Designing a minibinder for a Pokkaliibacter DUF6916 protein

The target is a DUF6916 family protein from Pokkaliibacter.

Target sequence: MTIPVDLSIVSHEDFHKVLGNTFVVENTGIECTLTSVSARKPHPDLPRTPFSLTFTSNSKAILPQGTYHLINPDLPDLSIFIVPIKEEQTGIVYQAVFN

Starting binder sequence: SRKERAVRRLLRLLSEDAKEAIRDLARFIAREKSDEEVEEAVDEVEENIGKRLFTGMQGLPADVLRELERRFKALVPKYIRRLRELLKKYRQ

The predicted pose of the binder on its target:
């Protein structure tokens, strides 16, 4: 499955369904867990409620910020821009922002 | 105009997001990067902060998105200057 999902149509509710689940970061050897889904206040000029996600990896290896294919069987394949923002004891926290 | 008002409101939203992103990145860079790596890390932030903040915004009208991107790009030097200020503070 190589056709990316239109990121303008996903919502925070789609991700709440998989909160706590593991995603494979394709071609990196890294797995991460969706550790938060944070919806923000709806904005009159945005077609979608803005939200952010955090993914926490199980490796101290730091992925450079960029777009990665994140694979979970309960979602279509997603190409998401993620940024390392924090080191934790066993891994790295990455953030994705959807406005 | 409706376009101008929408652009101004969205720019305010993005400015708050950029400030938060800069604070998070300053802490991460200060903690995780050596002195030799800092300039490359700052360059990476400068190159990518728009990609980070504009994810999924293709649902906006094209003229609104184009003007928003233009105005945000003009602010990037200010955000990078702030990043460097925070890095000096956190690395002391």
């Amino acid at each position: 499955m190589t056709i990316p999902v239109d990121l303008s149509i996903v919502s925070h509710e789609d991700f709440h369904k998989v909160l706590g689940n593991t995603f494979v970061v394709e071609n990196t050897g890294i797995e991460c867990t969706l550790t938060s889904v944070s919806a923000r206040k709806p904005h009159p000029d945005l077609p979608r409620t803005p939200f952010s996600l955090t993914f926490t990896s199980n490796s101290k290896a730091i992925l450079p910020q960029g777009t990665y294919h994140l694979i979970n069987p309960d979602l279509p394949d997603l190409s998401i821009f993620i940024v390392p923002i924090k080191e934790e004891q066993t891994g790295i926290v990455y953030q994705a922002v959807f406005n | 105009s409706r376009k101008e008002r929408a652009v101004r409101r969205l720019l305010r939203l993005l400015s708050e997001d950029a400030k938060e992103a800069i604070r998070d990145l300053a802490r991460f860079i200060a903690r995780e990067k050596s002195d030799e790596e800092v300039e490359e890390a700052v360059d990476e932030v400068e190159e990518n902060i728009g990609k980070r903040l504009f994810t999924g915004m293709q649902g906006l009208p094209a003229d609104v998105l184009r003007e928003l991107e233009r105005r945000f790009k003009a602010l990037v030097p200010k955000y990078i200057r702030r990043l460097r200020e925070l890095l000096k503070k956190y690395r002391q």

All structures and binding outcomes here are computed predictions, not measurements.

1. Problem: If the binder carried K51S and R52Q, would it lose grip on the target? Solution: Yes, its predicted grip loosens sharply. In the starting design, both helix 2 residues lie against target F81, and R52 also meets target V83 and hydrogen-bonds to target Q95. With the shorter pair, no reliable bound arrangement emerges, though neither mutation can be blamed alone. The starting sequence remains the working design.

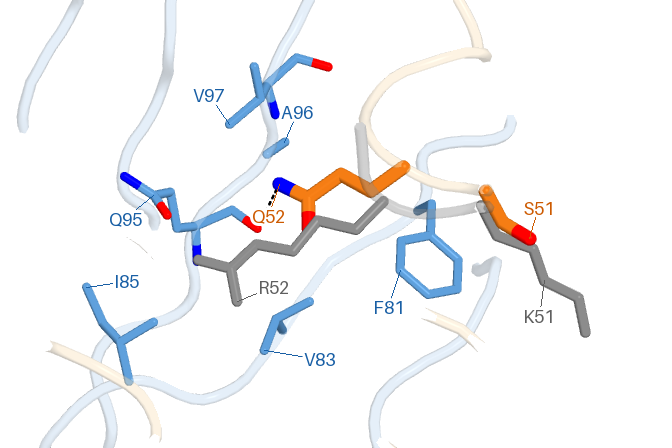
K51S and R52Q near target F81, V83 and Q95, with old side chains gray, new ones orange and target residues blue. These views use one predicted model apiece and draw its polar contacts as dashes; the text counts only contacts that most of the models share.

2. Problem: Is the L60A variant a stronger binder than the working design? Solution: No, it is predicted to be much weaker. L60, in the binder's loop, rests on target L46. With alanine the binder finds no convincing placement, suggesting that leucine's nonpolar bulk supports either this contact or the loop's shape.

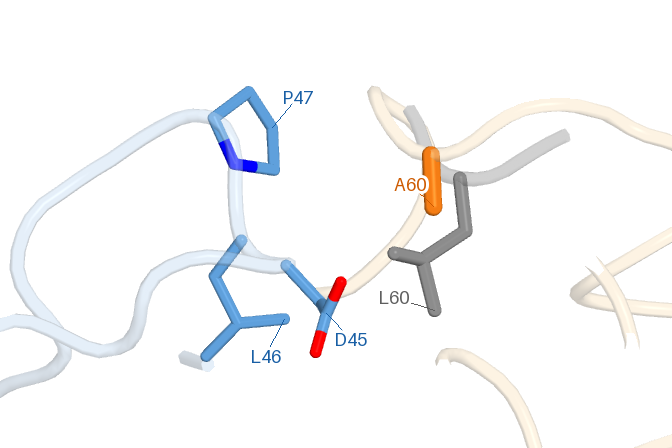
L60A beside target D45, L46 and P47.

3. Problem: How does R52D stack up against the working design on binding? Solution: Far behind it, as modelled, with no dependable docking. Aspartate is short and negatively charged, so it probably cannot cover the target's hydrophobic F81 and V83 or reach its Q95 as arginine does.

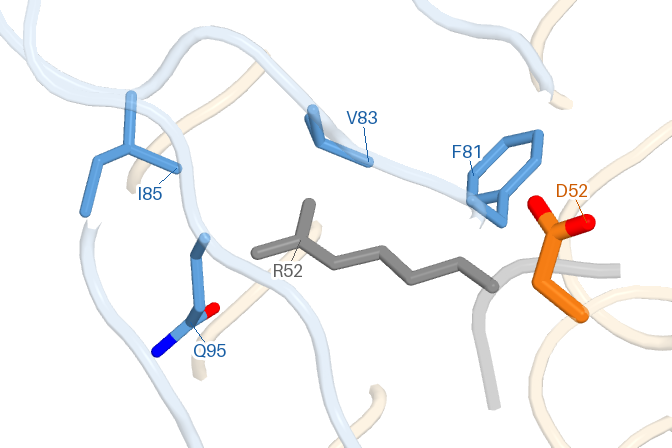
R52D with target F81, V83, I85 and Q95.

4. Problem: Before A6D goes on the order sheet, does it hurt binding? Solution: Yes, predicted binding suffers badly. A6, on binder helix 1, sits against target D45. Aspartate would bring two negative charges together, a likely reason that the complex becomes uncertain.

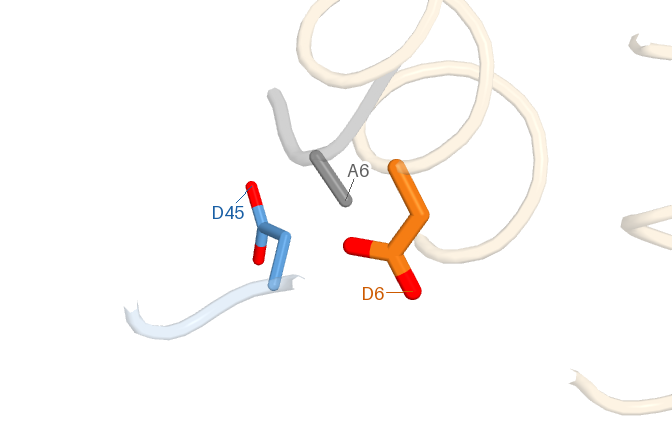
A6D next to target D45.

5. Problem: Does V45T confer improved recognition of the target? Solution: Yes, predicted recognition improves. V45, on binder helix 2, only grazes target Q65. Threonine is similar in size but has a hydroxyl, and it hydrogen-bonds to that glutamine. This apparently outweighs the contacts lost between binder D24 and target I85 and between binder N48 and target Q65. V45T joins the working design.

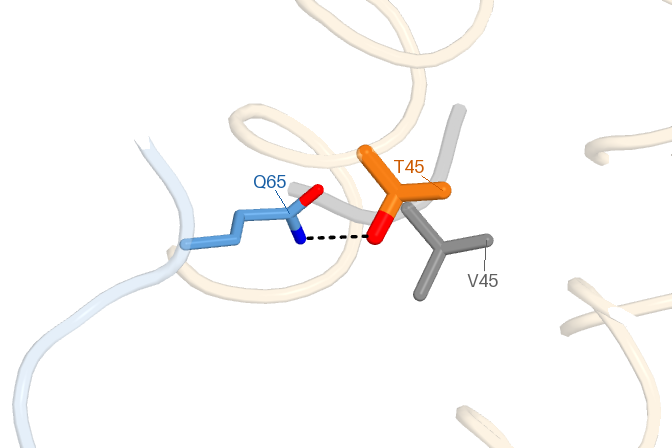
V45T next to target Q65.

6. Problem: What effect do E44L and Q58R have on affinity? Solution: Computed affinity falls steeply. Beforehand, E44 on binder helix 2 just brushes target P64 and Q65, as Q58 in the binder's loop does target D6 and S8. The variant has no trustworthy bound position. Such light contacts do not explain the loss, and either mutation could be responsible.

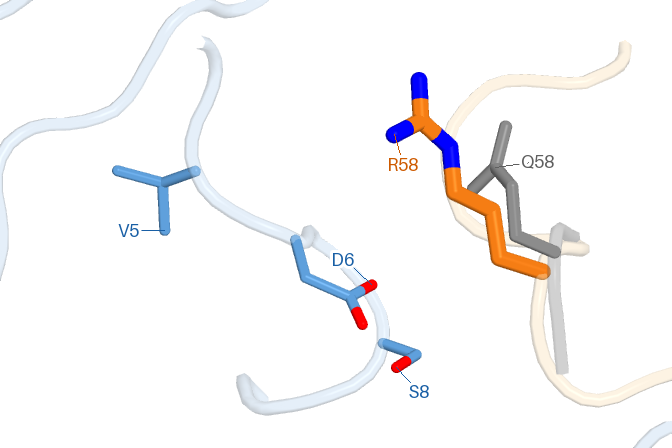
Q58R near target V5, D6 and S8.

7. Problem: If the F28D, E32Q variant were made, would it lose grip? Solution: Yes, its modelled grip loosens greatly, and it no longer docks convincingly. On binder helix 1, F28 nestles among target I62, P84, I85 and K86, while E32 lies against the like-charged target E87. Putting a charge into the ring's largely nonpolar site is the likelier cause, but the pair does not isolate it.

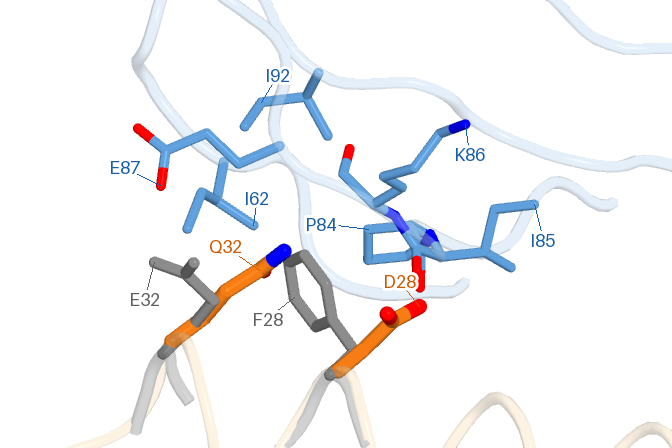
F28D and E32Q, laid onto the earlier design's pose, with target I62, P84, I85, K86 and E87.

8. Problem: Is the R52H variant a stronger binder than the working design? Solution: Yes, it is predicted to be stronger. Histidine keeps arginine's packing on target F81 and V83 and its hydrogen bond to target Q95. Binder D24 and N48 regain their contacts and binder E44 bonds to the backbone of target Q65, although binder L53 and T55 give up contacts at the target's F98 and N99 end. The compact ring may let the helices seat better. R52H is carried forward.

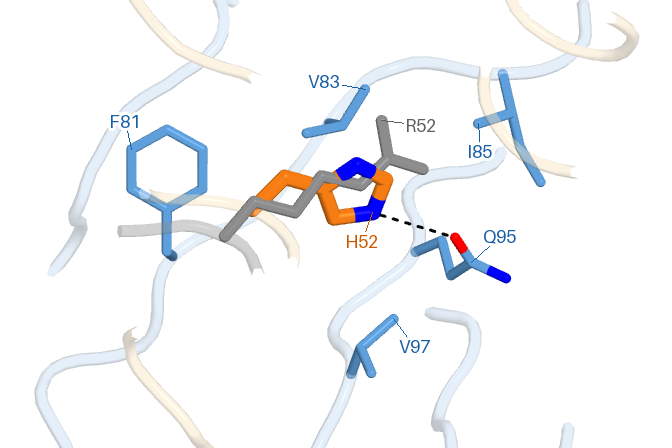
R52H among target F81, V83, Q95 and V97.

9. Problem: How does L13M with I80M stack up against the working design? Solution: Roughly level in predicted binding. On binder helix 1, L13 touches target L46, and methionine also reaches target H43 and N99. Binder position 80, on helix 3, makes no lasting contact either way. Gains and losses elsewhere may cancel the wider reach, and neither mutation is kept.

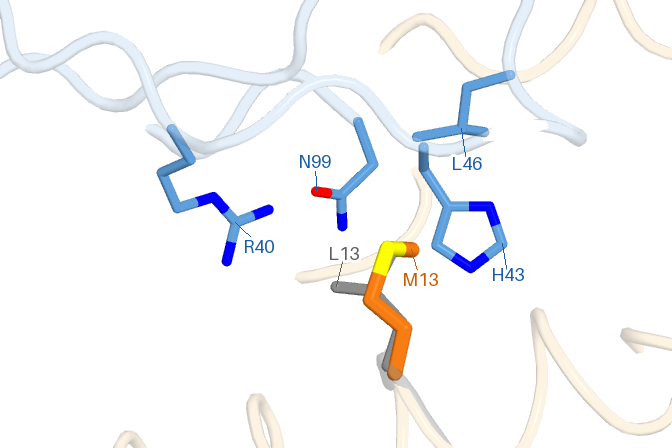
L13M with target R40, H43, L46 and N99.

10. Problem: Before E32L is ordered, does it hurt binding? Solution: No, it is predicted to be essentially neutral. Leucine removes the negative charge beside target E87, but also gives up the packing there and only skims target I62. The repulsion may be minor, or offset by that packing. The working design keeps E32.

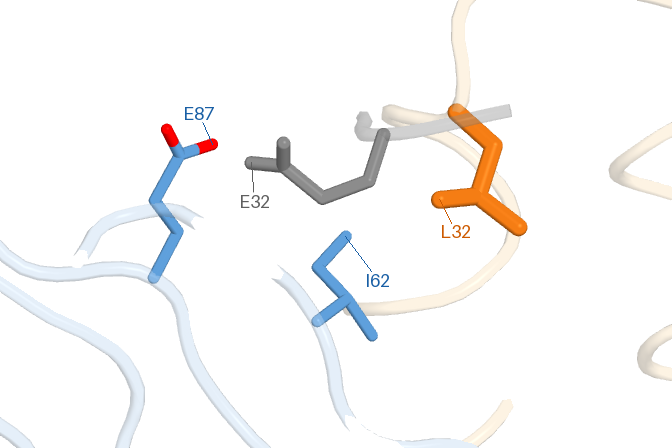
E32L near target I62 and E87.

11. Problem: Do R9S and E32M confer improved recognition? Solution: No, modelled recognition is about the same. On binder helix 1, R9's salt bridge to target D45 gives way to serine hydrogen bonds with target H43 and D45, which plausibly compensate. Binder M32 leaves target E87 and finds no steady partner. Neither mutation is adopted.

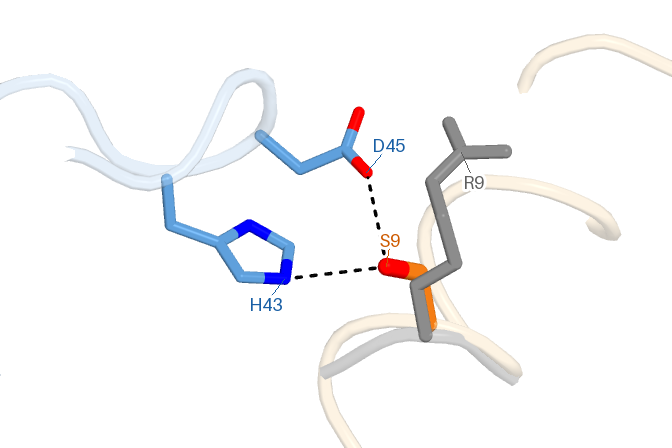
R9S beside target H43 and D45.

12. Problem: What does L10F do to affinity? Solution: Predicted affinity decreases sharply. L10, on binder helix 1, fits against target H43, D45 and L46. Phenylalanine instead lies on target L46 and P47, and binder A6 loses touch with target D45. The ring seems too bulky to sit where leucine does, so L10 stays.

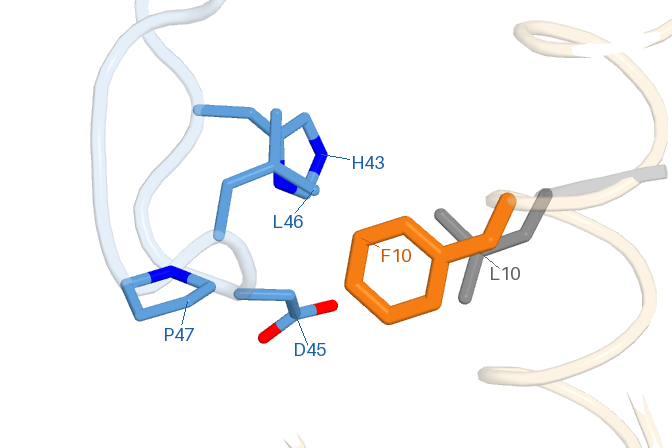
L10F with target H43, D45, L46 and P47.

13. Problem: Would a G56W variant lose grip on the target? Solution: Yes, its expected grip is far looser. G56, in the binder's loop, uses its backbone to hydrogen-bond with target R48 and N99. With tryptophan, no credible complex forms. There may be no room for so large a side chain, or the loop may need glycine's flexibility.

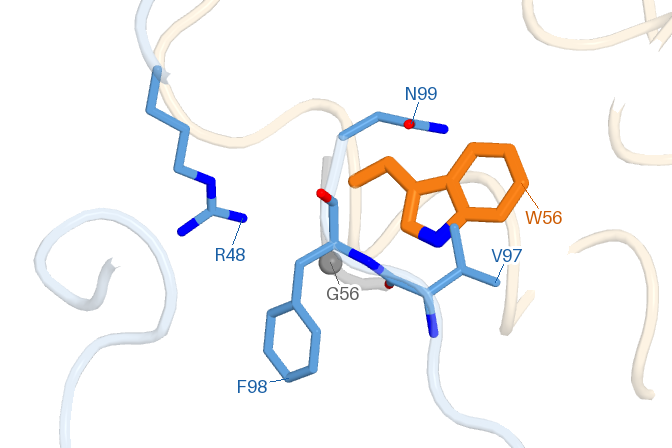
G56W, laid onto the earlier design's pose, with target R48, V97, F98 and N99.

14. Problem: Is the G59V variant a stronger binder than the working design? Solution: No, it is computed to be weaker. G59, in the same loop, hardly meets target S8 and P47, whereas valine packs against both. However, the backbone bond from binder G56 to target N99 disappears amid other shifts. A branched side chain may strain the loop, and glycine is retained.

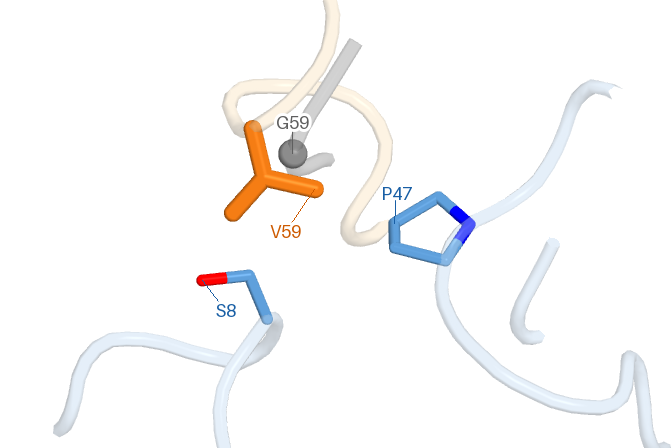
G59V beside target S8 and P47.

15. Problem: How does A6I with Q58L stack up against the working design? Solution: Far behind it in predicted binding. Binder I6 still touches target D45. Binder Q58 by now lies against target L7 and S8 and hydrogen-bonds to the latter's backbone, and leucine keeps only the packing. Either greasy side chain may suit its polar neighbours poorly, but their effects cannot be separated.

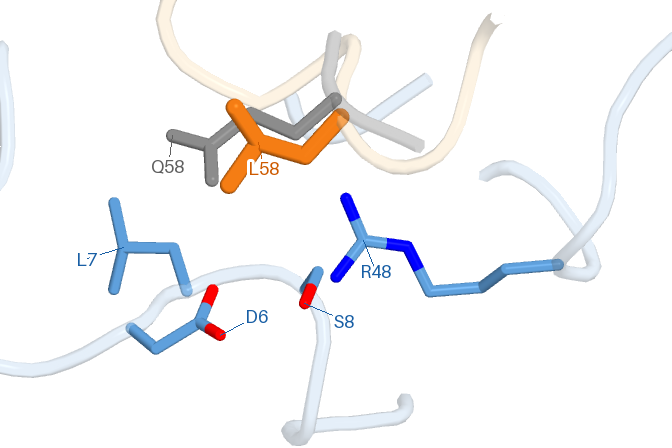
Q58L with target D6, L7, S8 and R48.

16. Problem: Before D17Q and Q58N go on the order sheet, do they hurt binding? Solution: No, they are predicted to help. On binder helix 1, Q17 keeps aspartate's hydrogen bond to target N99, while the salt bridge with target R40 passes to binder E20. Binder N58 gives up glutamine's packing and hydrogen bond, merely grazing target D6 and S8. Binder E44 and H52 gain packing on target P64 and V97 respectively, while binder G56 loses its hydrogen bonds. The benefit may come from this wider resettling, and neither mutation can claim it alone. Both enter the working design.

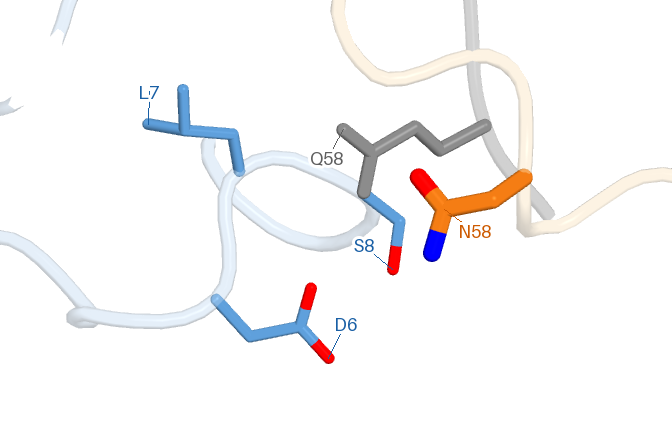
Q58N near target D6, L7 and S8.

17. Problem: Does L87V confer improved recognition? Solution: No, predicted recognition is essentially unaffected. Neither leucine nor valine at this site on binder helix 3 keeps contact with the target, which probably explains the indifference. The working design is unchanged.

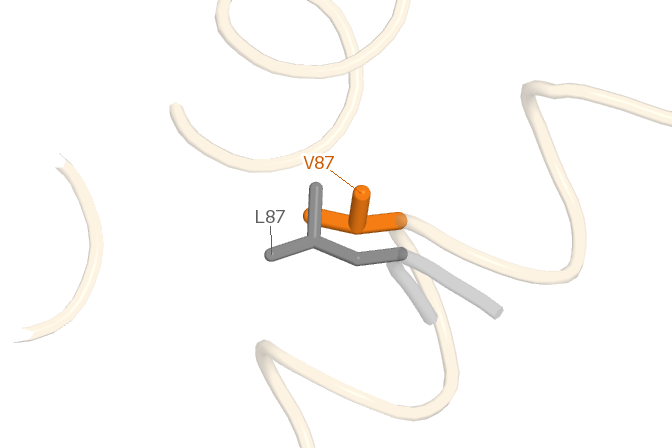
L87V, with no target residue close enough to draw.

18. Problem: How does A6Q affect affinity? Solution: There is no discernible effect on computed affinity. Glutamine rests on target D45 as alanine does, and binder L60 slips off target L46 at no evident cost. Since a larger neutral residue is tolerated, charge looks like the trouble with A6D. Alanine stays.

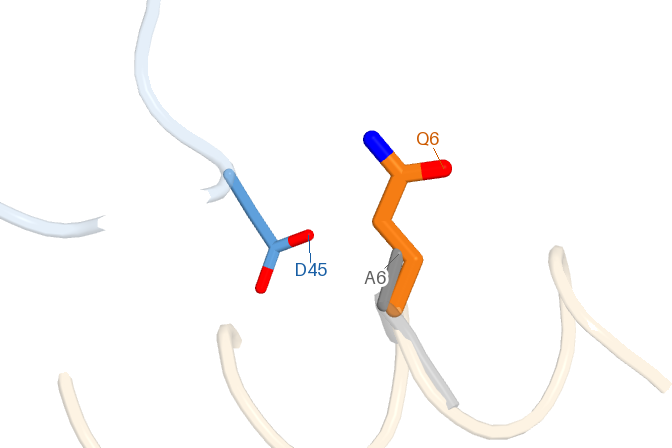
A6Q next to target D45.

19. Problem: Would the binder lose grip with I80M alone? Solution: No, its predicted grip stays about the same. Neither side chain at this helix 3 position steadily engages the target, and one nonpolar residue presumably substitutes for the other within the binder. The mutation is not kept.

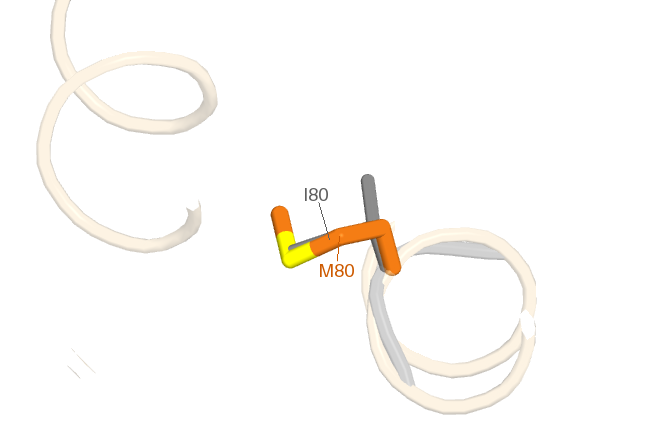
I80M, with no target residue close enough to draw.

The best design carries D17Q, V45T, R52H and Q58N. Its interface is confidently modelled, and it is predicted to bind far better than the starting design.

Final binder sequence: SRKERAVRRLLRLLSEQAKEAIRDLARFIAREKSDEEVEEAVDETEENIGKHLFTGMNGLPADVLRELERRFKALVPKYIRRLRELLKKYRQ

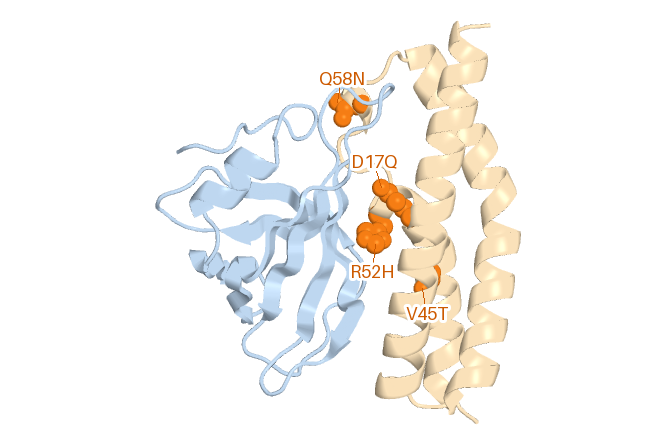
The whole final complex, with the target pale blue, the binder pale orange and side chains that differ from the start as orange spheres.

What does this target want from a binder? The predictions favor covering the nonpolar residues of its strands. Binder F28 sits among target P84, I85 and I92, binder L25 on target V83, and binder N48 and K51 on target F81. At binder position 52, histidine does best of the residues tried, combining packing with a hydrogen bond to target Q95. Position 45 favors a small hydrogen-bonding threonine facing target Q65.

Against the target's H43 to L46 loop, the predictions favor leucines at binder positions 10 and 60, and alanine or glutamine at 6. The neutral amides Q17 and N58 are favored as a pair, with binder E20 meeting target R40. Binder positions 9, 13, 32, 80 and 87 tolerate the mutations tried without benefiting.

The predictions argue against aspartate at binder positions 6 and 52, phenylalanine at 10, alanine at 60, and added bulk at glycines 56 and 59. They also disfavor K51S with R52Q, E44L with Q58R, F28D with E32Q, and A6I with Q58L, each judged only as a pair.